# Changes to a minibinder against HypA

Our target was the hydrogenase maturation factor HypA from a Bacteroidota bacterium.

Target sequence: MYLILHLKQQHMHELSIAINIVEIVEDHAGGPDGSAVTEVELDIGQNSGVVLEALQFALEEAVKSSVMAAARIKINDIPAICKCLSCAHEFVPEDIITPCPKCGHLYSDNIQGGEMKIKAIRF

Starting binder sequence: GETFEPEPRELSLEQIKKLNRKLARRFSPRVQELVEEAINAPIEDLERIYREIERQLEREGKPRAKIFLPFVGVLIAAIIRDRLAAQ

Predicted structure:
Amino acid sequence: MYLILHLKQQHMHELSIAINIVEIVEDHAGGPDGSAVTEVELDIGQNSGVVLEALQFALEEAVKSSVMAAARIKINDIPAICKCLSCAHEFVPEDIITPCPKCGHLYSDNIQGGEMKIKAIRF
Amino acid sequence: GETFEPEPRELSLEQIKKLNRKLARRFSPRVQELVEEAINAPIEDLERIYREIERQLEREGKPRAKIFLPFVGVLIAAIIRDRLAAQ
């Protein structure tokens, strides 16, 4: 097979997440009094593995044939935060490995930025 | 309030086709024709059609063309996998 070497293929996760968001909102459509969905609020962490622009692009089209078609989509971009395992200093990582800016230790825990959730569905 | 955690899931070829058709509507009728051609083409034509889409997107210079092309790549890869599994 002769095609693969030149083919860019990315964003399968963002495609599937966009579809799943719409499905979840549709499962909860109608609200307490049958009201239309007016806003969907998302928390997307910088360390979630999701490319935000790709998710936005996929989602903008996925919502058009759904209960979300007229809804505002609010996205909270949640920064990644690490906690140094040596001195407990909290910092924003710049790379996969970021030495603690306070003490230079190489290892830290990710304490924020893994979010991928529908925070609220508003009617 | 209630929160929900969407999960990545396996997409069917039909779902990938449907979303790619919708995404193509952001671009010219020529891009839309090329995406449809890819969906209906034999495997040996898919690389040519992918390159044509790439060149057409470059000519048009529209926002999000760079984000769209990898989605087309997912479509074409899915078509190839589906047809090879049928052999």
């Amino acid at each position: 097979m002769y095609l693969i070497l030149h083919l860019k293929q990315q964003h399968m996760h963002e495609l599937s997440i966009a579809i799943n968001i719409v499905e979840i909102v549709e499962d909860h459509a109608g609200g307490p009094d049958g009201s239309a969905v007016t806003e969907v609020e998302l928390d997307i962490g910088q360390n979630s593995g999701v490319v935000l622009e790709a998710l936005q692009f996929a989602l903008e089209e996925a919502v058009k044939s759904s209960v979300m078609a007229a809804a505002r989509i609010k996205i909270n971009d949640i920064p990644a935060i690490c906690k140094c395992l040596s001195c407990a200093h909290e910092f924003v990582p710049e790379d996969i490995i970021t030495p603690c800016p306070k003490c230079g230790h190489l290892y830290s825990d990710n304490i924020q930025g893994g979010e991928m959730k529908i925070k609220a569905i508003r009617f | 309030g209630e929160t929900f955690e969407p999960e990545p899931r396996e997409l069917s070829l039909e779902q990938i086709k449907k979303l790619n058709r919708k995404l193509a509507r952001r671009f010219s009728p020529r891009v839309q024709e090329l995406v449809e051609e890819a969906i209906n083409a034999p495997i040996e034509d898919l690389e040519r059609i992918y390159r044509e889409i790439e060149r057409q997107l470059e000519r048009e210079g529209k926002p999000r063309a760079k984000i769209f092309l990898p989605f087309v790549g997912v479509l074409i890869a899915a078509i190839i996998r589906d047809r090879l599994a049928a052999q």

All structures here were computed, so take every effect on binding as a prediction, not a measurement.

1. Compared with the starting design, our first template, the binder carrying I43V+E47D showed a predicted loss of affinity. In the binder's third helix, Ile43 had rested against target Met1, and Glu47 against target Leu3. Both changes shortened a side chain and perhaps put those partners out of reach, but the variant could not be placed reliably on the target.

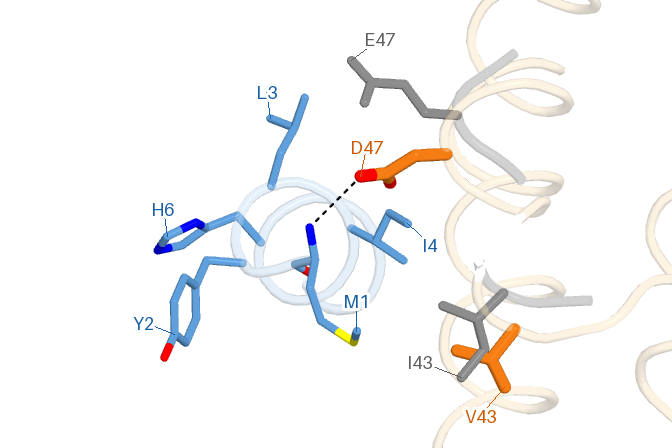
I43V+E47D near target Met1, Leu3 and Ile4, with old side chains gray, new ones orange and target residues blue. In every panel, a dashed line is a polar contact in that particular model; the description keeps to bonds found in a majority of the models.

2. When R51N+F71K was introduced, the predicted verdict was severe impairment. Binder Arg51 had only grazed target Leu7, whereas Phe71, in the fourth helix, had nestled among target His11, Leu15, Ala54, Phe57 and Ala58. Putting a charge into that largely nonpolar site seemed the likelier cause, though the changes came together and no dependable complex emerged.

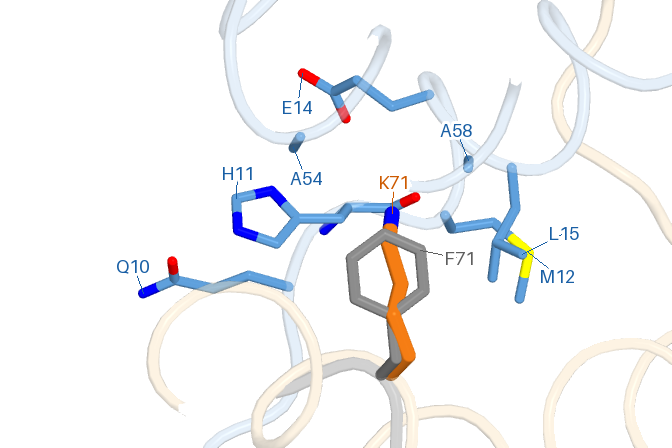
F71K laid onto the template's pose, among target His11, Leu15, Ala54 and Ala58.

3. P6L rendered the binder more potent in the prediction, and this variant became the template. In the binder's opening loop, Leu6 gave up target Asn20 and Ile24, kept Ile21 and Met116 through Ile118, and gained a backbone hydrogen bond with Met116. Proline lacks the amide hydrogen that leucine can donate, which plausibly explained the gain. Binder Pro8 also reached target Met116, and binder Ile16 reached target Met12.

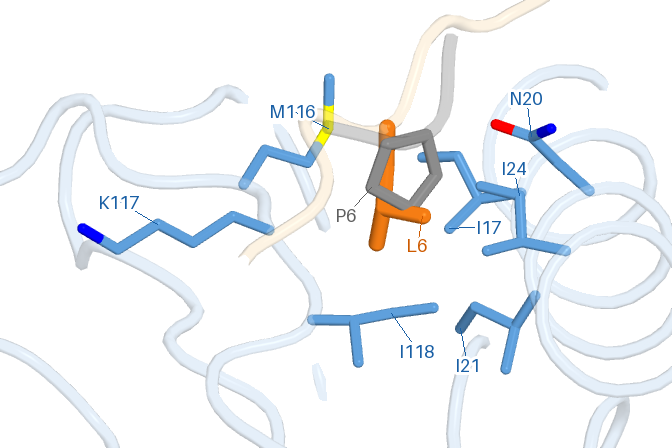
P6L beside target Ile21, Met116, Lys117 and Ile118.

4. R9S+I67G made predicted binding far weaker. Binder Arg9 had formed a salt bridge with target Glu23, while Ile67 in the fourth helix had covered target Glu53, Ala54 and Phe57. Serine carries no charge, and glycine offers no side chain and tends to loosen helices. Either could have mattered, and the variant had no trustworthy placement to examine.

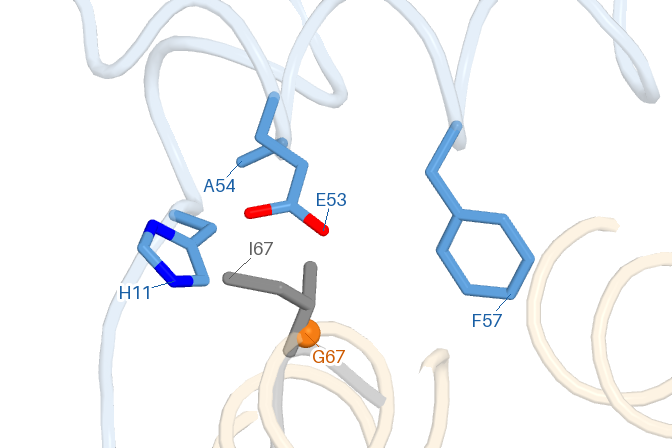
I67G laid onto the template's pose, near target Glu53, Ala54 and Phe57.

5. L11E+A77R weakened modelled binding. Leu11, in the binder's opening loop, had lain against target Met12, Leu15, Ser16 and Ile19; glutamate held only Ser16 and Ile19. Binder position 77 was peripheral before and after. A carboxylate probably suited this greasy patch poorly, although binder Tyr50 also lost its hydrogen bond to the backbone of target Lys8.

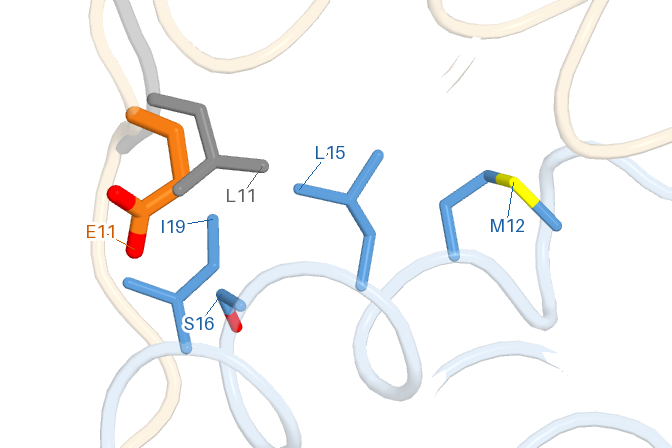
L11E facing target Met12, Leu15, Ser16 and Ile19.

6. Against the template, the binder carrying F4I+E47L showed lower computed affinity. Phe4, in the opening loop, had spanned target Ile24, His28, Ile118 and Ile121. Isoleucine preserved the backbone hydrogen bond to Ile118 but packed only against Ile24. Binder Leu47 picked up target Leu3, so I read the missing ring as the more probable cause.

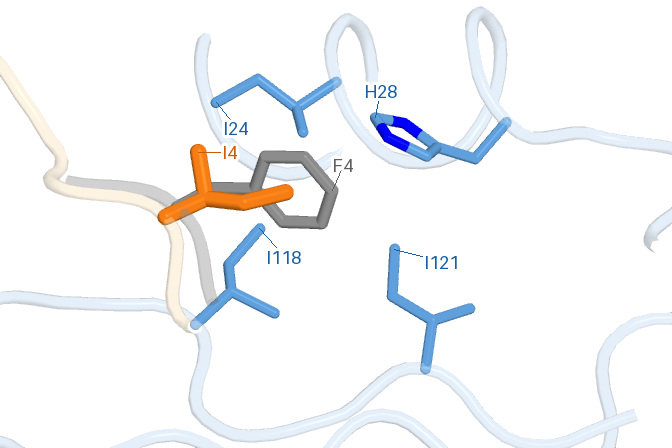
F4I with target Ile24, His28, Ile118 and Ile121.

7. With I80V introduced, the predicted verdict was essentially no change, and the template stayed. In the binder's fourth helix, Ile80 had touched target Leu5, and valine touched target Ile4 instead. Binder Glu47 also regained target Leu3. This position apparently tolerated a smaller hydrophobic side chain, trading one nonpolar neighbor for another.

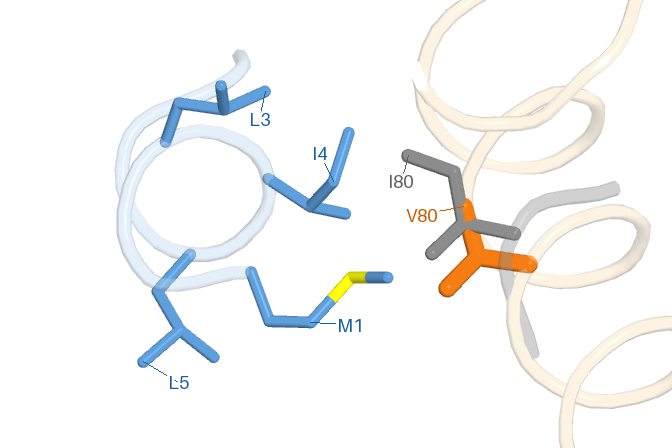
I80V near target Met1, Leu3, Ile4 and Leu5.

8. R64N left the binder less potent in the model. Arg64, in the loop before the binder's fourth helix, had both leaned on target Phe57 and formed a salt bridge with target Glu60. The short, neutral asparagine kept only Phe57. Since this change came alone, it pointed fairly directly to the value of the charge pair.

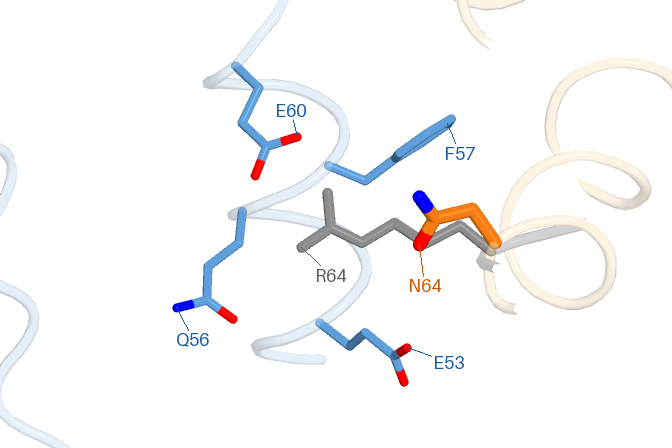
R64N beside target Glu53, Phe57 and Glu60.

9. F4A+E5Q made computed binding weaker. Binder Ala4 retained target Ile24 and the backbone bond to Ile118, but lost the ring's packing against His28, Ile118 and Ile121. Binder position 5 only skimmed the target either way, and binder Thr3 let go of target Lys119. As with isoleucine, backbone pairing seemed unable to make up for lost side-chain coverage.

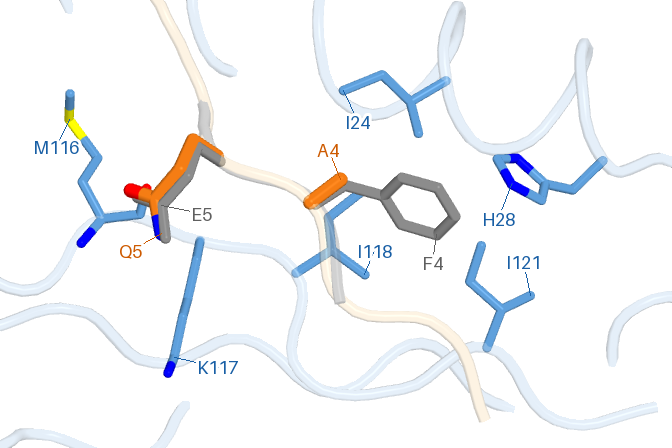
F4A+E5Q near target Ile24, His28, Lys117, Ile118 and Ile121.

10. E47G+F68M weakened predicted binding. Binder Glu47 had merely brushed target Ile4, and glycine made no lasting contact; binder Met68 still met target Phe57, as phenylalanine had. Elsewhere, binder Leu19, Arg26 and Tyr50 lost interactions. A more flexible third helix or the missing aromatic ring could have been responsible, and this variant did not separate them.

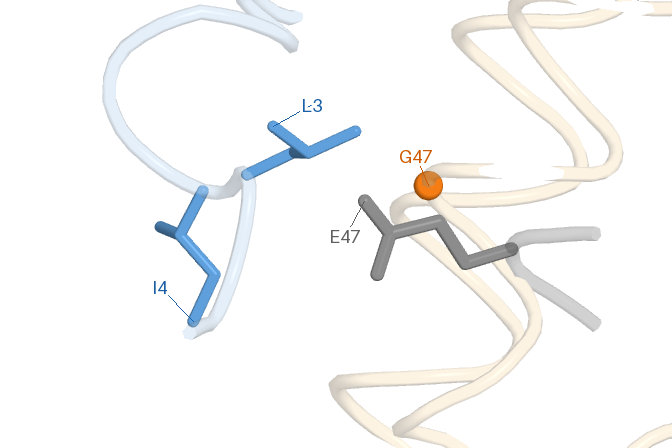
E47G near target Leu3 and Ile4.

11. Relative to the template, the binder with E5P+R64Y showed a drop in predicted affinity. Binder position 5 remained marginal. Binder Tyr64 lay against target Glu53 and Phe57 but could not form the salt bridge with Glu60, and binder Phe71 slipped off target Ala54. Together with the asparagine result, this suggested that bulk was no substitute for positive charge.

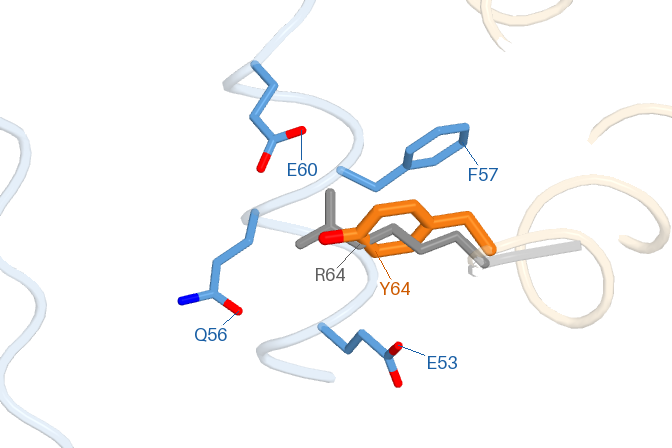
R64Y beside target Glu53, Phe57 and Glu60.

12. When L11F+L19E was introduced, the computed verdict was impairment. Binder Phe11 kept all of leucine's partners. In the binder's first helix, Leu19 had touched target Leu15 and Ala62, whereas glutamate sat against target Leu15 and Ile19. A charge beside those nonpolar residues was plausibly costly, though the bulkier ring at position 11 could also have contributed.

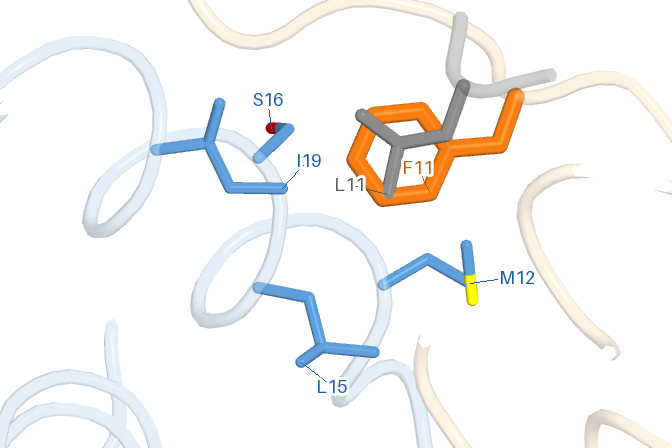
L11F facing target Met12, Leu15, Ser16 and Ile19.

13. V74I rendered the binder less potent in the prediction. In the fourth helix, isoleucine met target Gln9 and Met12 just as valine had, while binder Ile16 lost touch with Met12. The extra carbon may have crowded the site, but such similar contacts did little to explain the result.

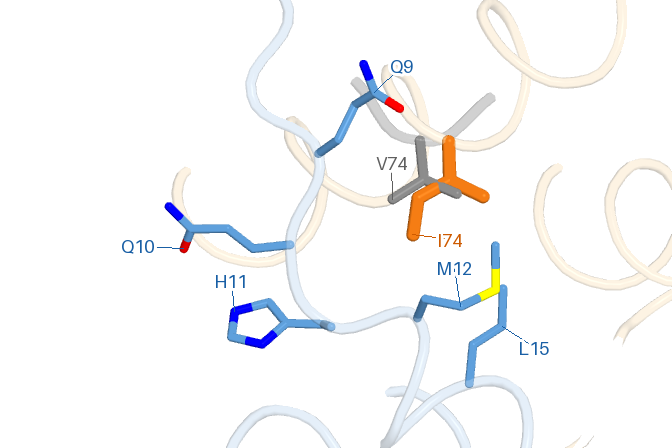
V74I among target Gln9, Met12 and Leu15.

14. Q15E+K22Q made predicted binding stronger, and both changes, in the binder's first helix, entered the template. Gln22 kept lysine's hydrogen bond to target Ser65 but lost its packing against target Glu61. Binder Gln15 had hardly engaged the target, and Glu15 now placed a negative charge near target Glu23, which is normally unfavorable. The contacts did not account for this gain.

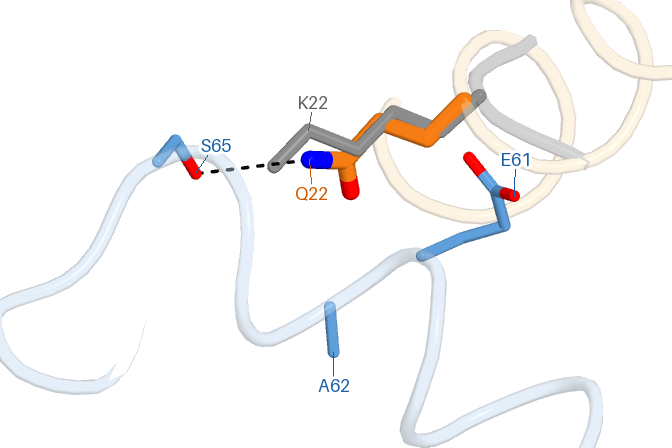
K22Q near target Glu61, Ala62 and Ser65.

15. E7Y+F71H greatly weakened modelled binding. Binder Tyr7 preserved the backbone hydrogen bond to target Asn20. Binder His71, however, held only target Leu15, losing His11, Ala54 and Phe57, while binder Leu11 and Ile16 parted from target Met12. Like lysine earlier, the smaller, more polar ring appeared a poor replacement for phenylalanine, although neither was tried alone.

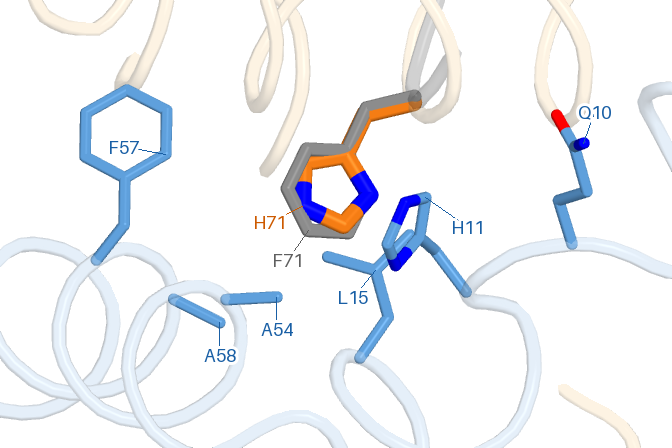
F71H among target His11, Leu15, Ala54 and Phe57.

16. Compared with the template, the binder carrying E2K+P70A showed a gain in predicted affinity, and both changes were carried forward. Binder Lys2 only skirted target Ile118 through Ala120, much as glutamate had skirted Lys119. Binder Ala70 kept target His11 but released Lys8 and Gln10. Binder Glu47 and Tyr50 settled against target Leu3, while Tyr50 lost its hydrogen bond. Alanine may have suited the fourth helix better than proline, but neither change could be credited alone.

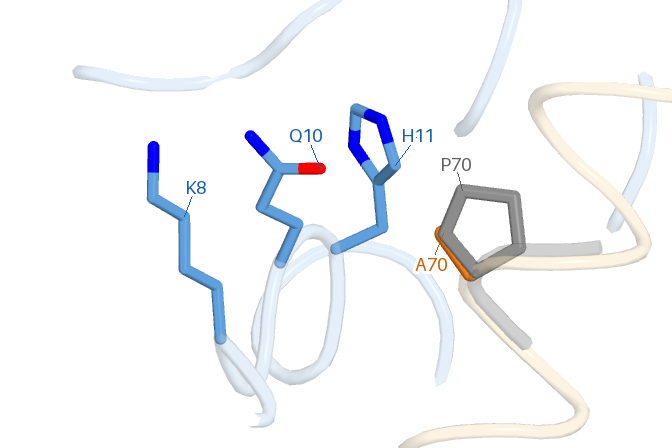
P70A beside target Lys8, Gln10 and His11.

17. With F4L+I67F introduced, the predicted verdict was impairment. Binder Leu4 kept target Ile24, His28 and the backbone bond, but no longer packed against Ile118 or Ile121. Binder Phe67 added target His11 and Val51 to isoleucine's partners, while binder Arg64 lost a salt bridge that the template made with target Glu53. Broader contact at position 67 apparently did not offset those losses.

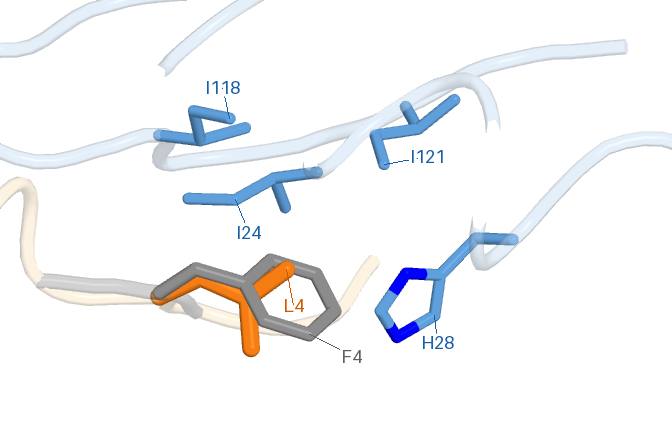
F4L with target Ile24, His28, Ile118 and Ile121.

18. R64M+F68W left the binder far less potent in the model. Binder Met64 touched target Glu53 and Phe57 but lacked arginine's salt bridges to Glu53 and Glu60. Binder Trp68 stayed on Phe57, while binder Tyr50 and Ile76 lost target Leu3 and Leu7, respectively. Losing the charge fitted the earlier results at position 64, and tryptophan's bulk may have added to the cost.

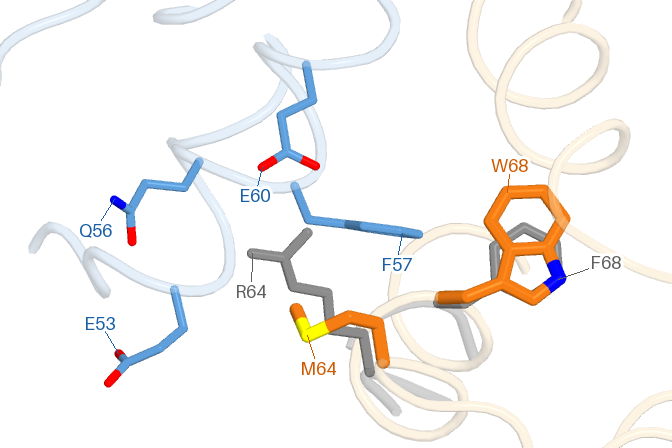
R64M+F68W beside target Glu53, Phe57 and Glu60.

19. I67R+V74Q weakened predicted binding. Binder Arg67 kept isoleucine's partners and added a salt bridge with target Glu53. Binder Gln74 exchanged valine's packing against target Gln9, Met12 and Leu15 for a hydrogen bond to the Met12 backbone. Binder Phe71 gained target Met12 but lost His11 and Ala58. The new polar interactions seemingly did not repay the disturbed packing.

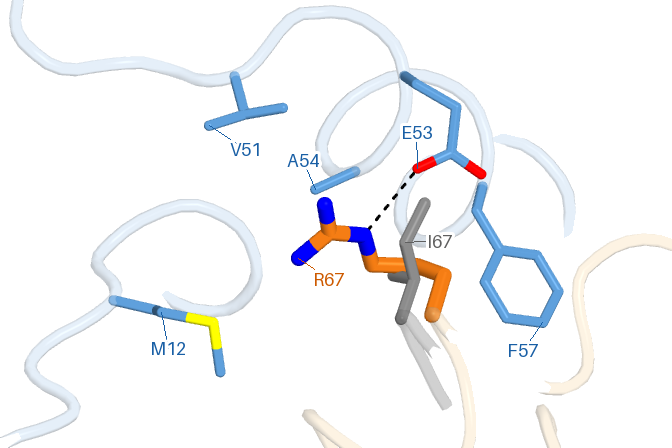
I67R near target Glu53, Ala54 and Phe57.

The best design overall was therefore variant 16, which carried E2K+P6L+Q15E+K22Q+P70A. It was predicted to bind far better than the starting design, and its interface was modelled with confidence.

Final binder sequence: GKTFELEPRELSLEEIKKLNRQLARRFSPRVQELVEEAINAPIEDLERIYREIERQLEREGKPRAKIFLAFVGVLIAAIIRDRLAAQ

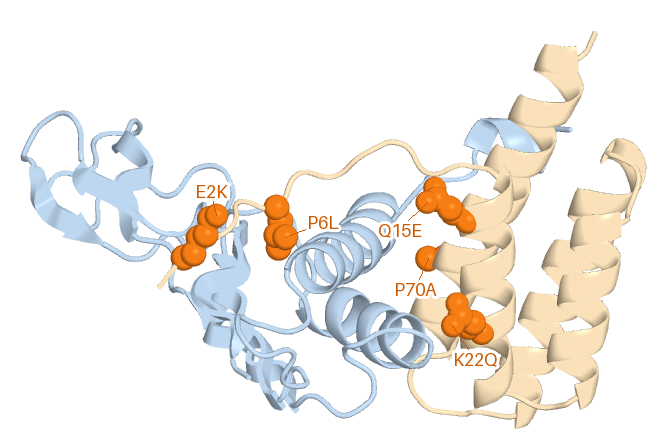
The final complex, with the target pale blue, the binder pale orange and side chains that differ from the start as orange spheres.

So what did this target want from a binder? In the binder's opening loop, the predictions favored phenylalanine at position 4, spanning target Ile24, His28, Ile118 and Ile121, and leucine at 6, pairing its backbone with target Met116. Around target Leu15 and Phe57, they favored hydrophobic binder side chains: Leu11, Leu19, Ile67, Phe68, a compact Val74 and especially Phe71. At binder position 64 they favored arginine, bridging to target Glu53 and Glu60. Binder Glu15 with Gln22, and Lys2 with Ala70, were favored as pairs, for less certain reasons.

The predictions argued against shrinking binder Phe4, neutralizing Arg64, enlarging Val74, putting glycine into the helices, or bringing polar side chains to positions 11, 19 and 71. Much of that rested on paired changes, so the most direct predicted preferences were for Leu6, Arg64 and Val74.